Designing a minibinder for a Haliscomenobacter DNA alkylation repair enzyme

The target is a DNA alkylation repair enzyme from Haliscomenobacter: MFLVEPYIHKLENLYREHGNPVFAEGASRYMKYRFPYFGVKTPLRRELAAAFVQEHGLPEGEDLKALCRACFDAEYRDIHYFVGDALRKKIKSLDVSFLDVFEELIGVNSWWDSVDFLAPKLVGGLFLRFPEQIPVYTDRWIESDNFWYQRAAIIFQLGYKEKTDAERLFANVLRRADSKEFFVQKGAGWALREYAKVNPVAVQNFVEGHKLPALTAREALRIIKANA

The starting binder is: SEYEDNPEYARNVLALLMEQGDERAIDSHKRAMDLYAADPESPAQKKFARKFNKFGKKFDANVASFTPEDKADAVDEFSNIADDFFHDLFN

Computed backbone of the complex, before any changes:
């Protein structure tokens, strides 16, 4: 029987042992003191996570879902990152039901650091395998009162390149074009800038044809203007 | 190297951010310098230093002729360099 609490306690002890207190204070301060950190920098954190999974295993199915939820309920932000570290290379082994878990996690202890790995890496990876699910989730996200879901609906396809659904990207950006929320404006600009690397003409036409926040428009056109 | 160790770029960029009143960018600048100084030889810090020094050189060469739009673009460019650094550190 897999026991989540002992598993997480062992992980916490590992990260505490290897934490850098100076980096922990800097990270916590940068994240507006929303989260305490052990202070394990990303290269080491990923090595420790991989070694931990090799030694202690990684559960499957409902036990893995329970672990993901319990990680995001843990006190230290380094533990939240373990979900991404453990699963980023295992998307092909996860079934469609993990979308409900990752959707839940976007709304738990939400800040840009968690949303920006959950949405484009985990959810975005599953959506490539289960594309019929994209409207099921993202149509309600873009309409949510929680702007982290709005950002997720805009940025989930950041890594799609040629597979980007431009109609959905443009529609979702437009749906929130009147948002005054920095994270929505910046996320929209970021997603448009990434797509401009693939189809600069479409992005330029979109930005010129619509009234977008100044921040969004400037970010969207940055690559296009650099290459002009 | 000489362009990686130019604290004048850091001061000059901060001065623009303060002139523009962009509290997010000001905060990002202070935190990026703190996180850089904590471990300047790591890969993320080296990458940040290269990008920031290239930006600072271009900035210092042109700032006298900046329009208001050029200033807004410079703030955004710095903010993106800082954001990339923070994503490298945390993601």
């Amino acid at each position: 029987m897999f026991l989540v609490e002992p598993y997480i306690h062992k992980l916490e002890n590992l990260y505490r042992e290897h934490g850098n207190p100076v980096f922990a204070e800097g990270a916590s301060r940068y994240m507006k003191y929303r989260f305490p950190y052990f202070g394990v920098k990303t290269p080491l954190r990923r090595e420790l996570a991989a070694a931990f999974v090799q030694e202690h295993g990684l559960p499957e199915g409902e036990d893995l879902k329970a672990l993901c939820r319990a990680c995001f309920d843990a006190e230290y932000r380094d533990i939240h990152y373990f979900v991404g570290d453990a699963l980023r290379k295992k998307i092909k082994s996860l079934d469609v039901s993990f979308l409900d878990v990752f959707e839940e996690l976007i709304g738990v202890n939400s800040w840009w650091d968690s949303v920006d790995f959950l949405a484009p890496k985990l959810v975005g990876g599953l959506f490539l395998r289960f594309p019929e699910q994209i409207p099921v989730y993202t149509d309600r996200w873009i309409e949510s009162d929680n702007f982290w879901y709005q950002r997720a609906a805009i940025i989930f396809q950041l890594g799609y390149k040629e597979k980007t659904d431009a109609e959905r990207l443009f529609a979702n950006v437009l749906r929130r074009a009147d948002s005054k929320e920095f994270f929505v404006q910046k996320g929209a600009g970021w997603a448009l800038r990434e797509y401009a690397k693939v189809n600069p003409v479409a992005v330029q036409n979109f930005v010129e044809g619509h009234k977008l926040p100044a921040l969004t428009a400037r970010e969207a056109l940055r690559i296009i203007k650099a290459n002009a | 190297s000489e362009y990686e160790d130019n604290p004048e770029y850091a001061r000059n960029v901060l001065a623009l951010l303060m002139e523009q009143g962009d509290e997010r960018a000001i905060d990002s600048h202070k935190r990026a310098m703190d996180l850089y100084a904590a471990d300047p030889e790591s890969p993320a810090q080296k990458k940040f230093a290269r990008k920031f020094n290239k930006f600072g050189k271009k900035f210092d060469a042109n700032v006298a002729s900046f329009t208001p739009e050029d200033k807004a673009d410079a703030v955004d460019e710095f903010s993106n360099i800082a954001d990339d650094f923070f994503h490298d550190l945390f993601n």

Every structure and every effect on binding described here comes from computation, not from an experiment.

1. Q: Is the R24Y/E77Y variant predicted to be a poorer binder than its parent, the starting design? A: Yes, a poorer binder. In the parent, binder R24 rests against target F182, and binder E77 grazes target R222. The tyrosines replace both charges with bulky rings, but the variant cannot be placed reliably on the target, so the cause is unclear.

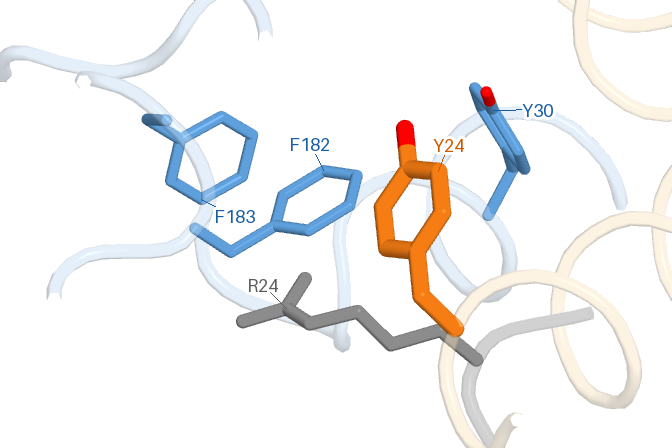
R24Y, with the old side chain in gray, the new one in orange, and target Y30, F182 and F183 in blue. Only one of the repeated predictions is pictured each time, with dashes for its possible hydrogen bonds; a bond that most other predictions lack is treated as absent in the text.

2. Q: Does D76N/H87F lose or gain predicted affinity relative to the parent? A: It loses affinity. The parent's D76 forms a salt bridge with target R218, while its H87 touches target W112 and hydrogen-bonds to target D116. Asparagine lacks the charge and phenylalanine the hydrogen-bonding group. Either might matter, though the new contacts are uncertain.

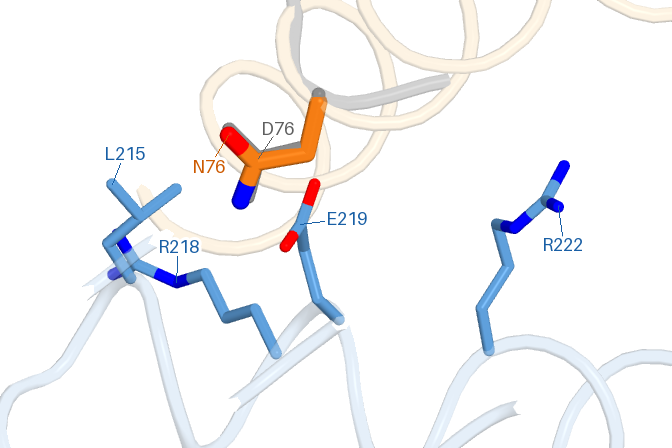
D76N beside target L215, R218, E219 and R222.

3. Q: Does R24K/N80H make the binder less effective in the model? A: Yes, less effective. Lysine keeps the charge of binder R24 but lacks its flat tip, which may suit target F182. Histidine replaces an asparagine that hydrogen-bonds to target E219. Without a dependable structure, neither substitution can be singled out.

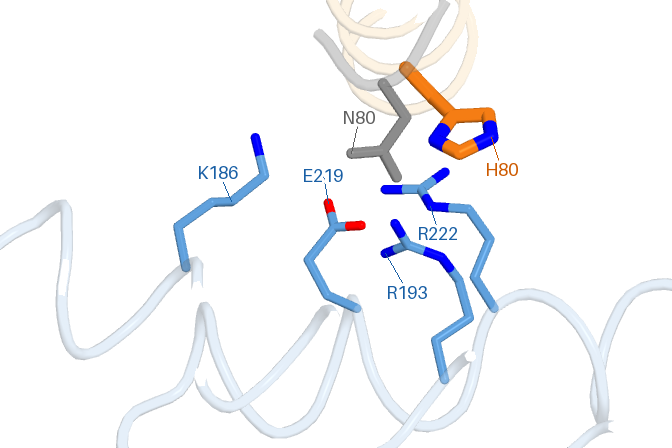
N80H with target K186, R193, E219 and R222.

4. Q: Is N80Q/H87Y expected to damage binding? A: It is; binding suffers. Binder N80 and H87 hydrogen-bond to target E219 and D116, respectively. Both replacements can form hydrogen bonds but reach farther, so they may fit the spacing poorly. No trustworthy pose emerges to check that idea.

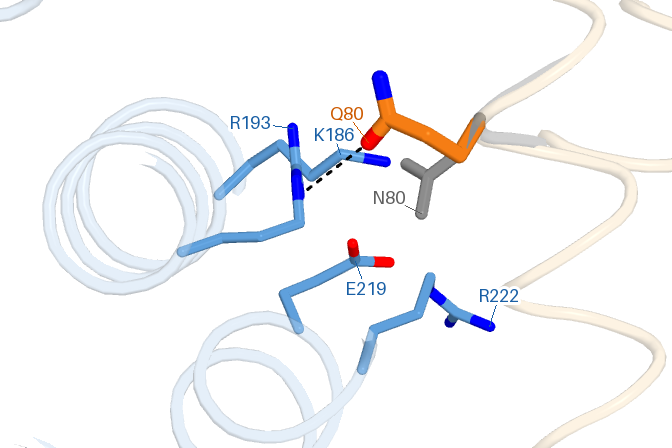
N80Q near target K186, R193, E219 and R222.

5. Q: Is R31H/N91I a poorer predicted binder than the parent? A: No, it is a far better one, and becomes the new parent. Binder R31 sits close to the target's positive R29 and K32. Histidine, usually neutral, probably eases that repulsion, and still lies against target R29 and Y30 despite losing a hydrogen bond to the R29 backbone. At the binder's C-terminus, I91 keeps the backbone hydrogen bond to target R46 and adds packing against target Y81, D113, D116 and F117. Either substitution, or both, could supply the gain.

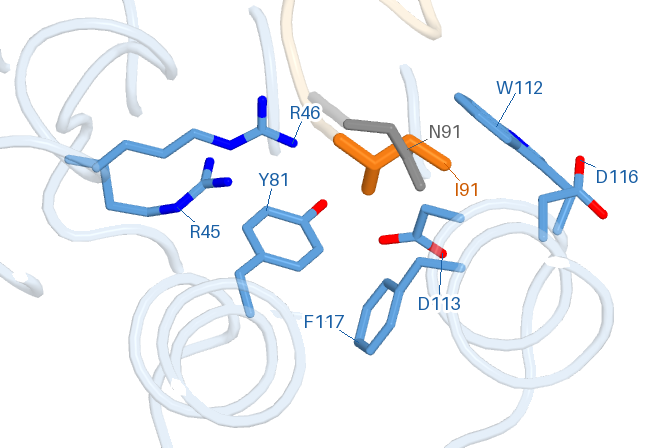
N91I among target R46, Y81, D113, D116 and F117.

6. Q: Does D73E/F90N gain or lose computed affinity? A: It loses a great deal, and its placement becomes uncertain. Binder F90, near the end of helix 4, nestles among target F23, A27, Y30, M31, Y81 and W112. A small, polar asparagine probably suits this hydrophobic pocket badly, although changing binder D73, whose backbone hydrogen-bonds to target R222, may contribute.

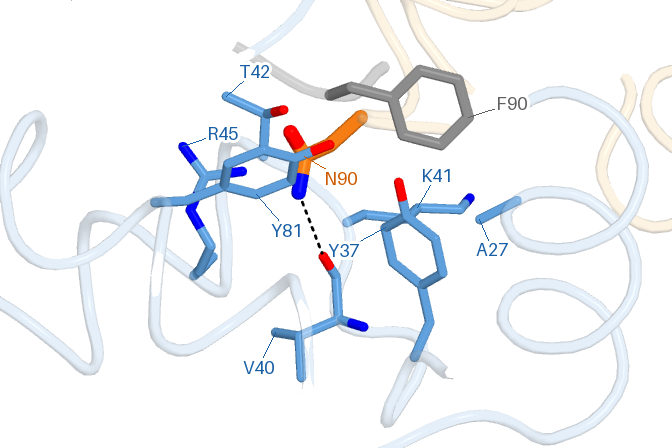
F90N with target A27, Y37, T42, R45 and Y81.

7. Q: Is D76W/F90W predicted to render the binder less effective? A: Yes, much less effective. Tryptophan keeps binder position 90 aromatic but may be too large for the pocket. At binder position 76, it removes the charge that pairs with target R218 and R222. The model offers no reliable complex to separate these possibilities.

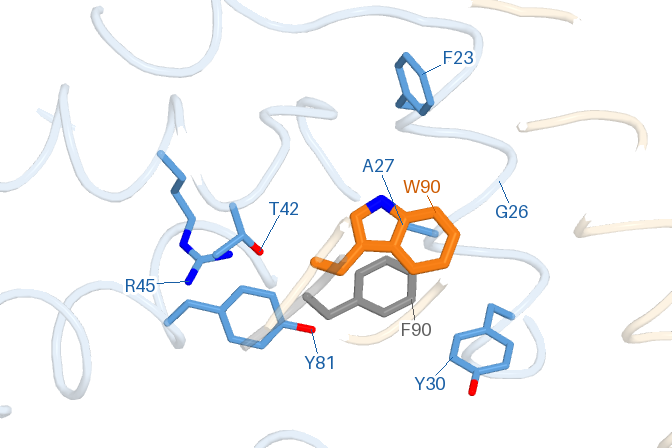
F90W beside target F23, A27, Y30 and Y81.

8. Q: Does D5V/D76S damage modelled binding? A: It doesn't; binding improves, and both substitutions carry forward. Binder D76 pairs with target R218 and R222 but also sits near the negative target E219. Serine lies against R218 and hydrogen-bonds to E219, plausibly turning a repulsion into an attraction. Along helix 4, binder E69 and D73 gain salt bridges to target R218 and K225, respectively. Binder position 5 makes no lasting contact before or after, though its effect is not tested separately.

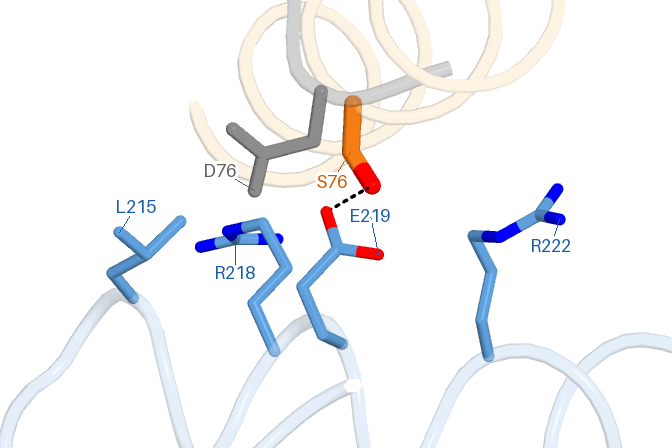
D76S with target L215, R218, E219 and R222.

9. Q: Is A72D/F90I expected to be a poorer binder than the parent? A: Yes, far poorer. Binder I90 stays in the pocket and touches target Y37 and Y81, but loses target F23, M31 and W112, suggesting that a branched chain cannot fill in for the ring. Aspartate at binder position 72 also gives up alanine's packing against target R218.

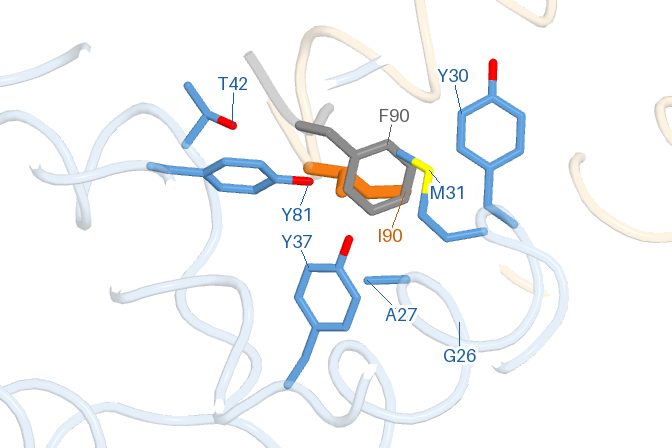
F90I among target A27, Y30, M31, Y37 and Y81.

10. Q: Does R24E/S76D lose or gain affinity in the prediction? A: It loses heavily. Reversing the charge at binder position 24 trades packing on target F182 for a glancing contact with target K32. Binder D76 holds neither of serine's target partners, R218 and E219. The whole binder shifts, so the harm may extend beyond these sites.

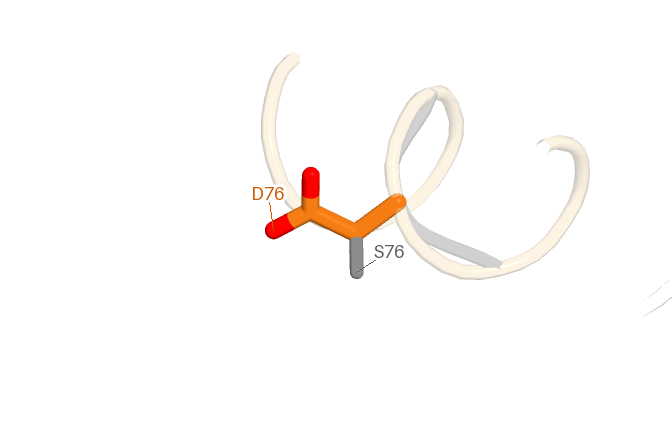
S76D, with the old binder laid onto the new pose and no target residue close enough to draw.

11. Q: Does D88S/F90H make the modelled binder less effective? A: Yes, much less effective, with no clear bound position. Binder D88 only brushes target T42, whereas binder F90 fills the hydrophobic pocket. Histidine retains a ring but may be too small and polar there. A contribution from D88S cannot be excluded.

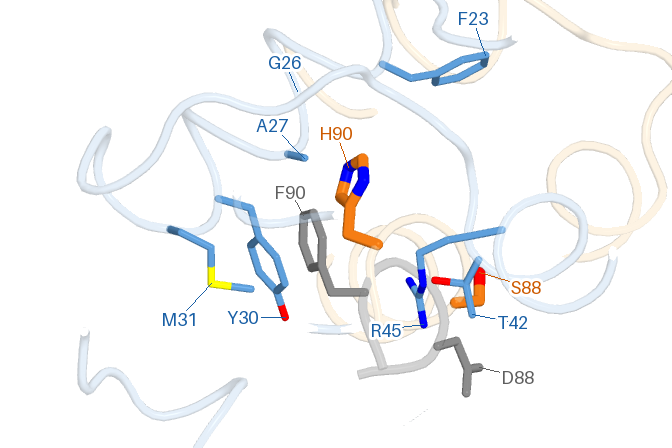
F90H and D88S with target F23, Y30, M31, T42 and R45.

12. Q: Is D27N/D83L predicted to damage binding? A: It is; binding suffers badly. Binder D27 and D83 form salt bridges with target K32 and K186, respectively. Afterwards, binder N27 has no steady partner and binder L83 just grazes target Y30. Leaving those lysines without their acidic partners is a likely cost.

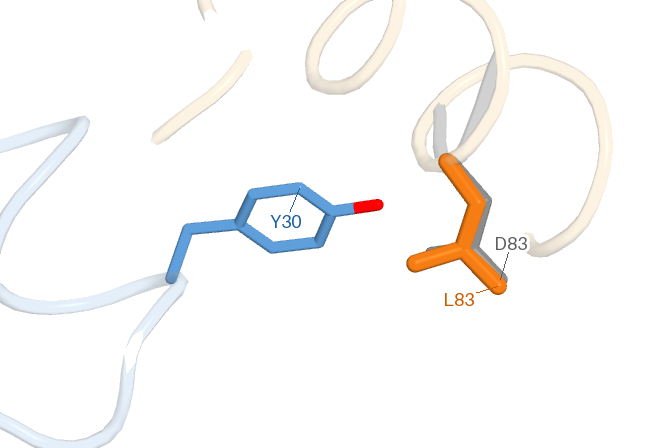
D83L near target Y30, with the old binder laid onto the new pose.

13. Q: Is D27E/S28A a poorer binder than the parent in the model? A: No, it is about equivalent, and the parent stays. Binder E27 preserves the salt bridge to target K32, suggesting that this pairing tolerates a longer acid. Binder position 28 has no consistent target contact as either serine or alanine.

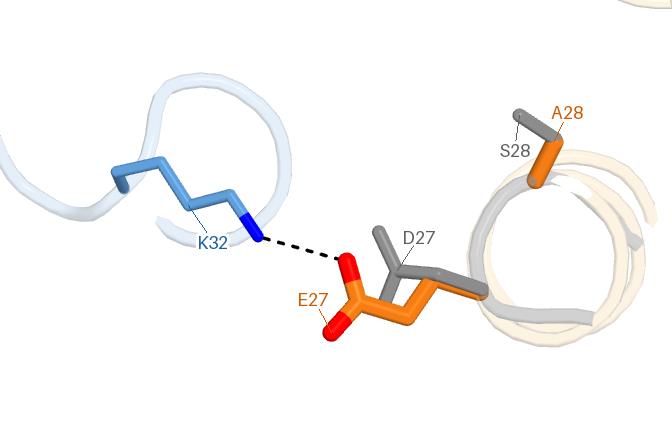
D27E and S28A with target K32.

14. Q: Does N80T/F86L gain or lose predicted affinity? A: It loses a lot. Binder T80 hydrogen-bonds to target E219 and R222 but drops asparagine's link to target R193. Binder L86 still meets target Y30 and W112, though perhaps less snugly than an aromatic ring. These modest contact changes do not fully explain so large a loss.

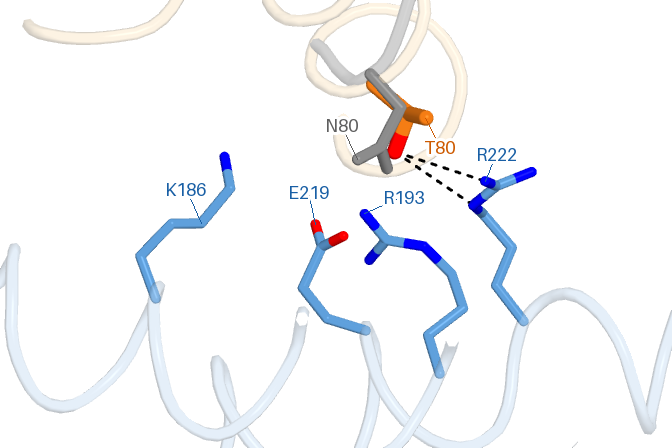
N80T beside target K186, R193, E219 and R222.

15. Q: Is D39H/F90D expected to leave the binder less effective? A: Yes, far less effective. D39H removes the binder loop's acid that pairs with target K41, and F90D offers a charge to a hydrophobic pocket. Both look unfavorable, but the variant's pose is too uncertain to show what happens.

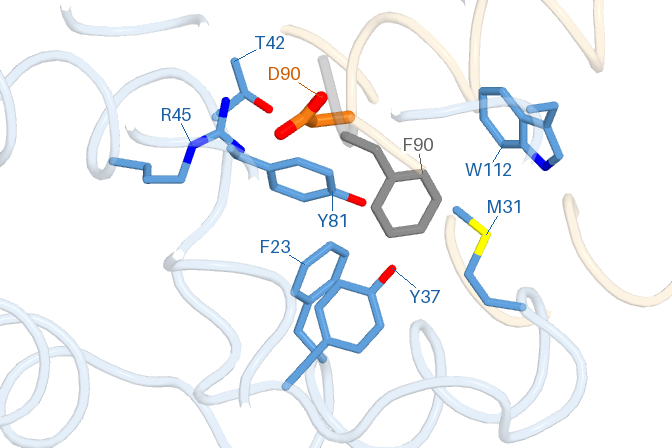
F90D, with the variant laid onto the parent's pose, among target F23, M31, Y37, Y81 and W112.

16. Q: Does R24A/D83I harm computed binding? A: It does, severely. Binder A24 no longer reaches target F182, and binder I83 cannot form a salt bridge with target K186. The binder moves, and its D27 parts from target K32. The replaced residues may help hold helices 2 and 4 in position on the target.

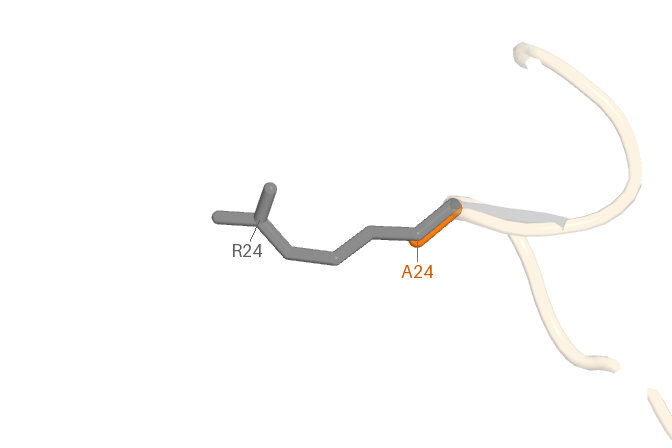
R24A, with the old binder laid onto the new pose and no target residue near enough to show.

17. Q: Is R24L/I91F predicted to be a poorer binder than the parent? A: Yes, much poorer. Binder L24 loses the contact with target F182. Binder F91 still touches target D113, D116 and F117 but not Y81. Salt bridges also rearrange, with binder E69 releasing target R218 and K225, so the cost may be spread across the interface.

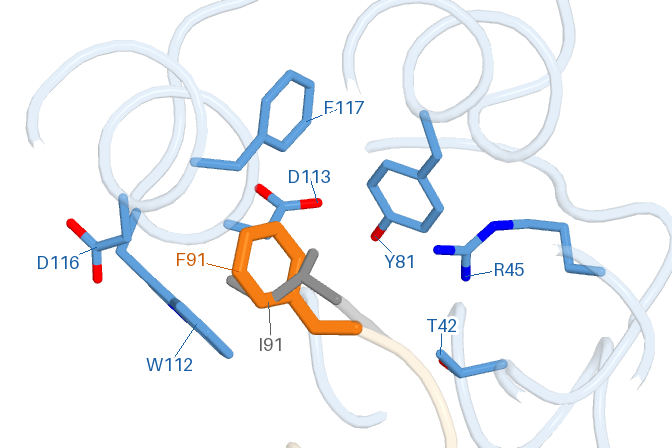
I91F with target T42, Y81, D113, D116 and F117.

18. Q: Does L35F/A38Q lose or gain modelled affinity? A: It gains affinity, and both substitutions are kept. On helix 2, binder F35 retains leucine's contacts with target F23 and G26 and extends to target A27 and Y30. Binder Q38 settles against target V22, which alanine only skims. Fuller coverage of this target helix probably helps, though neither substitution is tested alone.

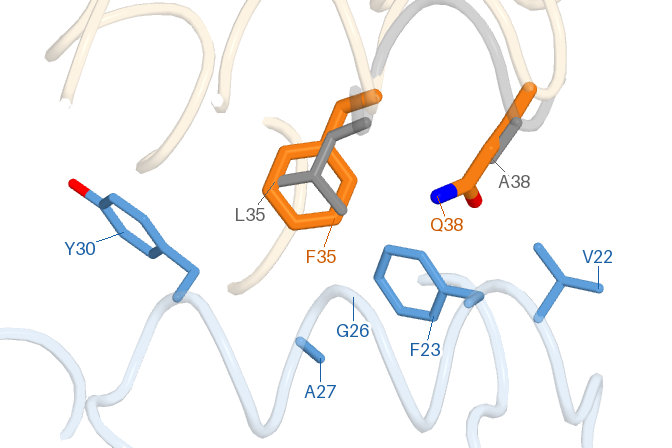
L35F and A38Q beside target V22, F23, G26, A27 and Y30.

The best design carries D5V/R31H/L35F/A38Q/D76S/N91I and is predicted to bind far better than the start, with a confidently modelled interface. Its sequence is: SEYEVNPEYARNVLALLMEQGDERAIDSHKHAMDFYAQDPESPAQKKFARKFNKFGKKFDANVASFTPEDKADAVSEFSNIADDFFHDLFI

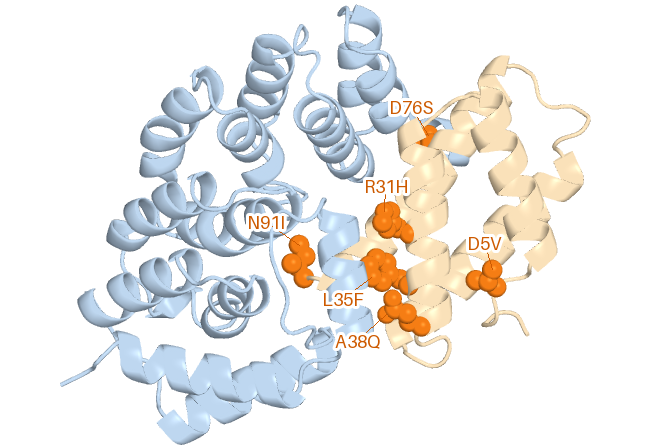
The final complex, with the target in pale blue, the binder in pale orange and side chains that differ from the start as orange spheres.

What does this target want from a binder? Because substitutions come in pairs, preferences at single positions are inferences. The predictions favor a largely hydrophobic anchor at the binder's C-terminus: F90 in the pocket around target F23, Y30, M31 and Y81, F86 against target Y30 and W112, and I91 against target F117. Beside them, binder H87 supplies a hydrogen bond to target D116. On helix 2, they favor R24 against target F182, a mostly neutral H31 beside target R29, and the larger F35 and Q38 along the target helix from V22 to Y30.

Around this packing, the predictions favor acids facing the target's positive residues: binder D27 or E27 to K32, D34 to R29, D39 to K41, D83 to K186, and E69 and D73 to R218 and K225. Near the target's negative E219, they prefer neutral hydrogen-bonding groups, binder S76 and N80. The changes to avoid are those found in variants with weaker predicted binding, above all replacing binder F90, R24, N80 or H87, removing the charge from binder D27 or D83, or returning an acid to binder position 76.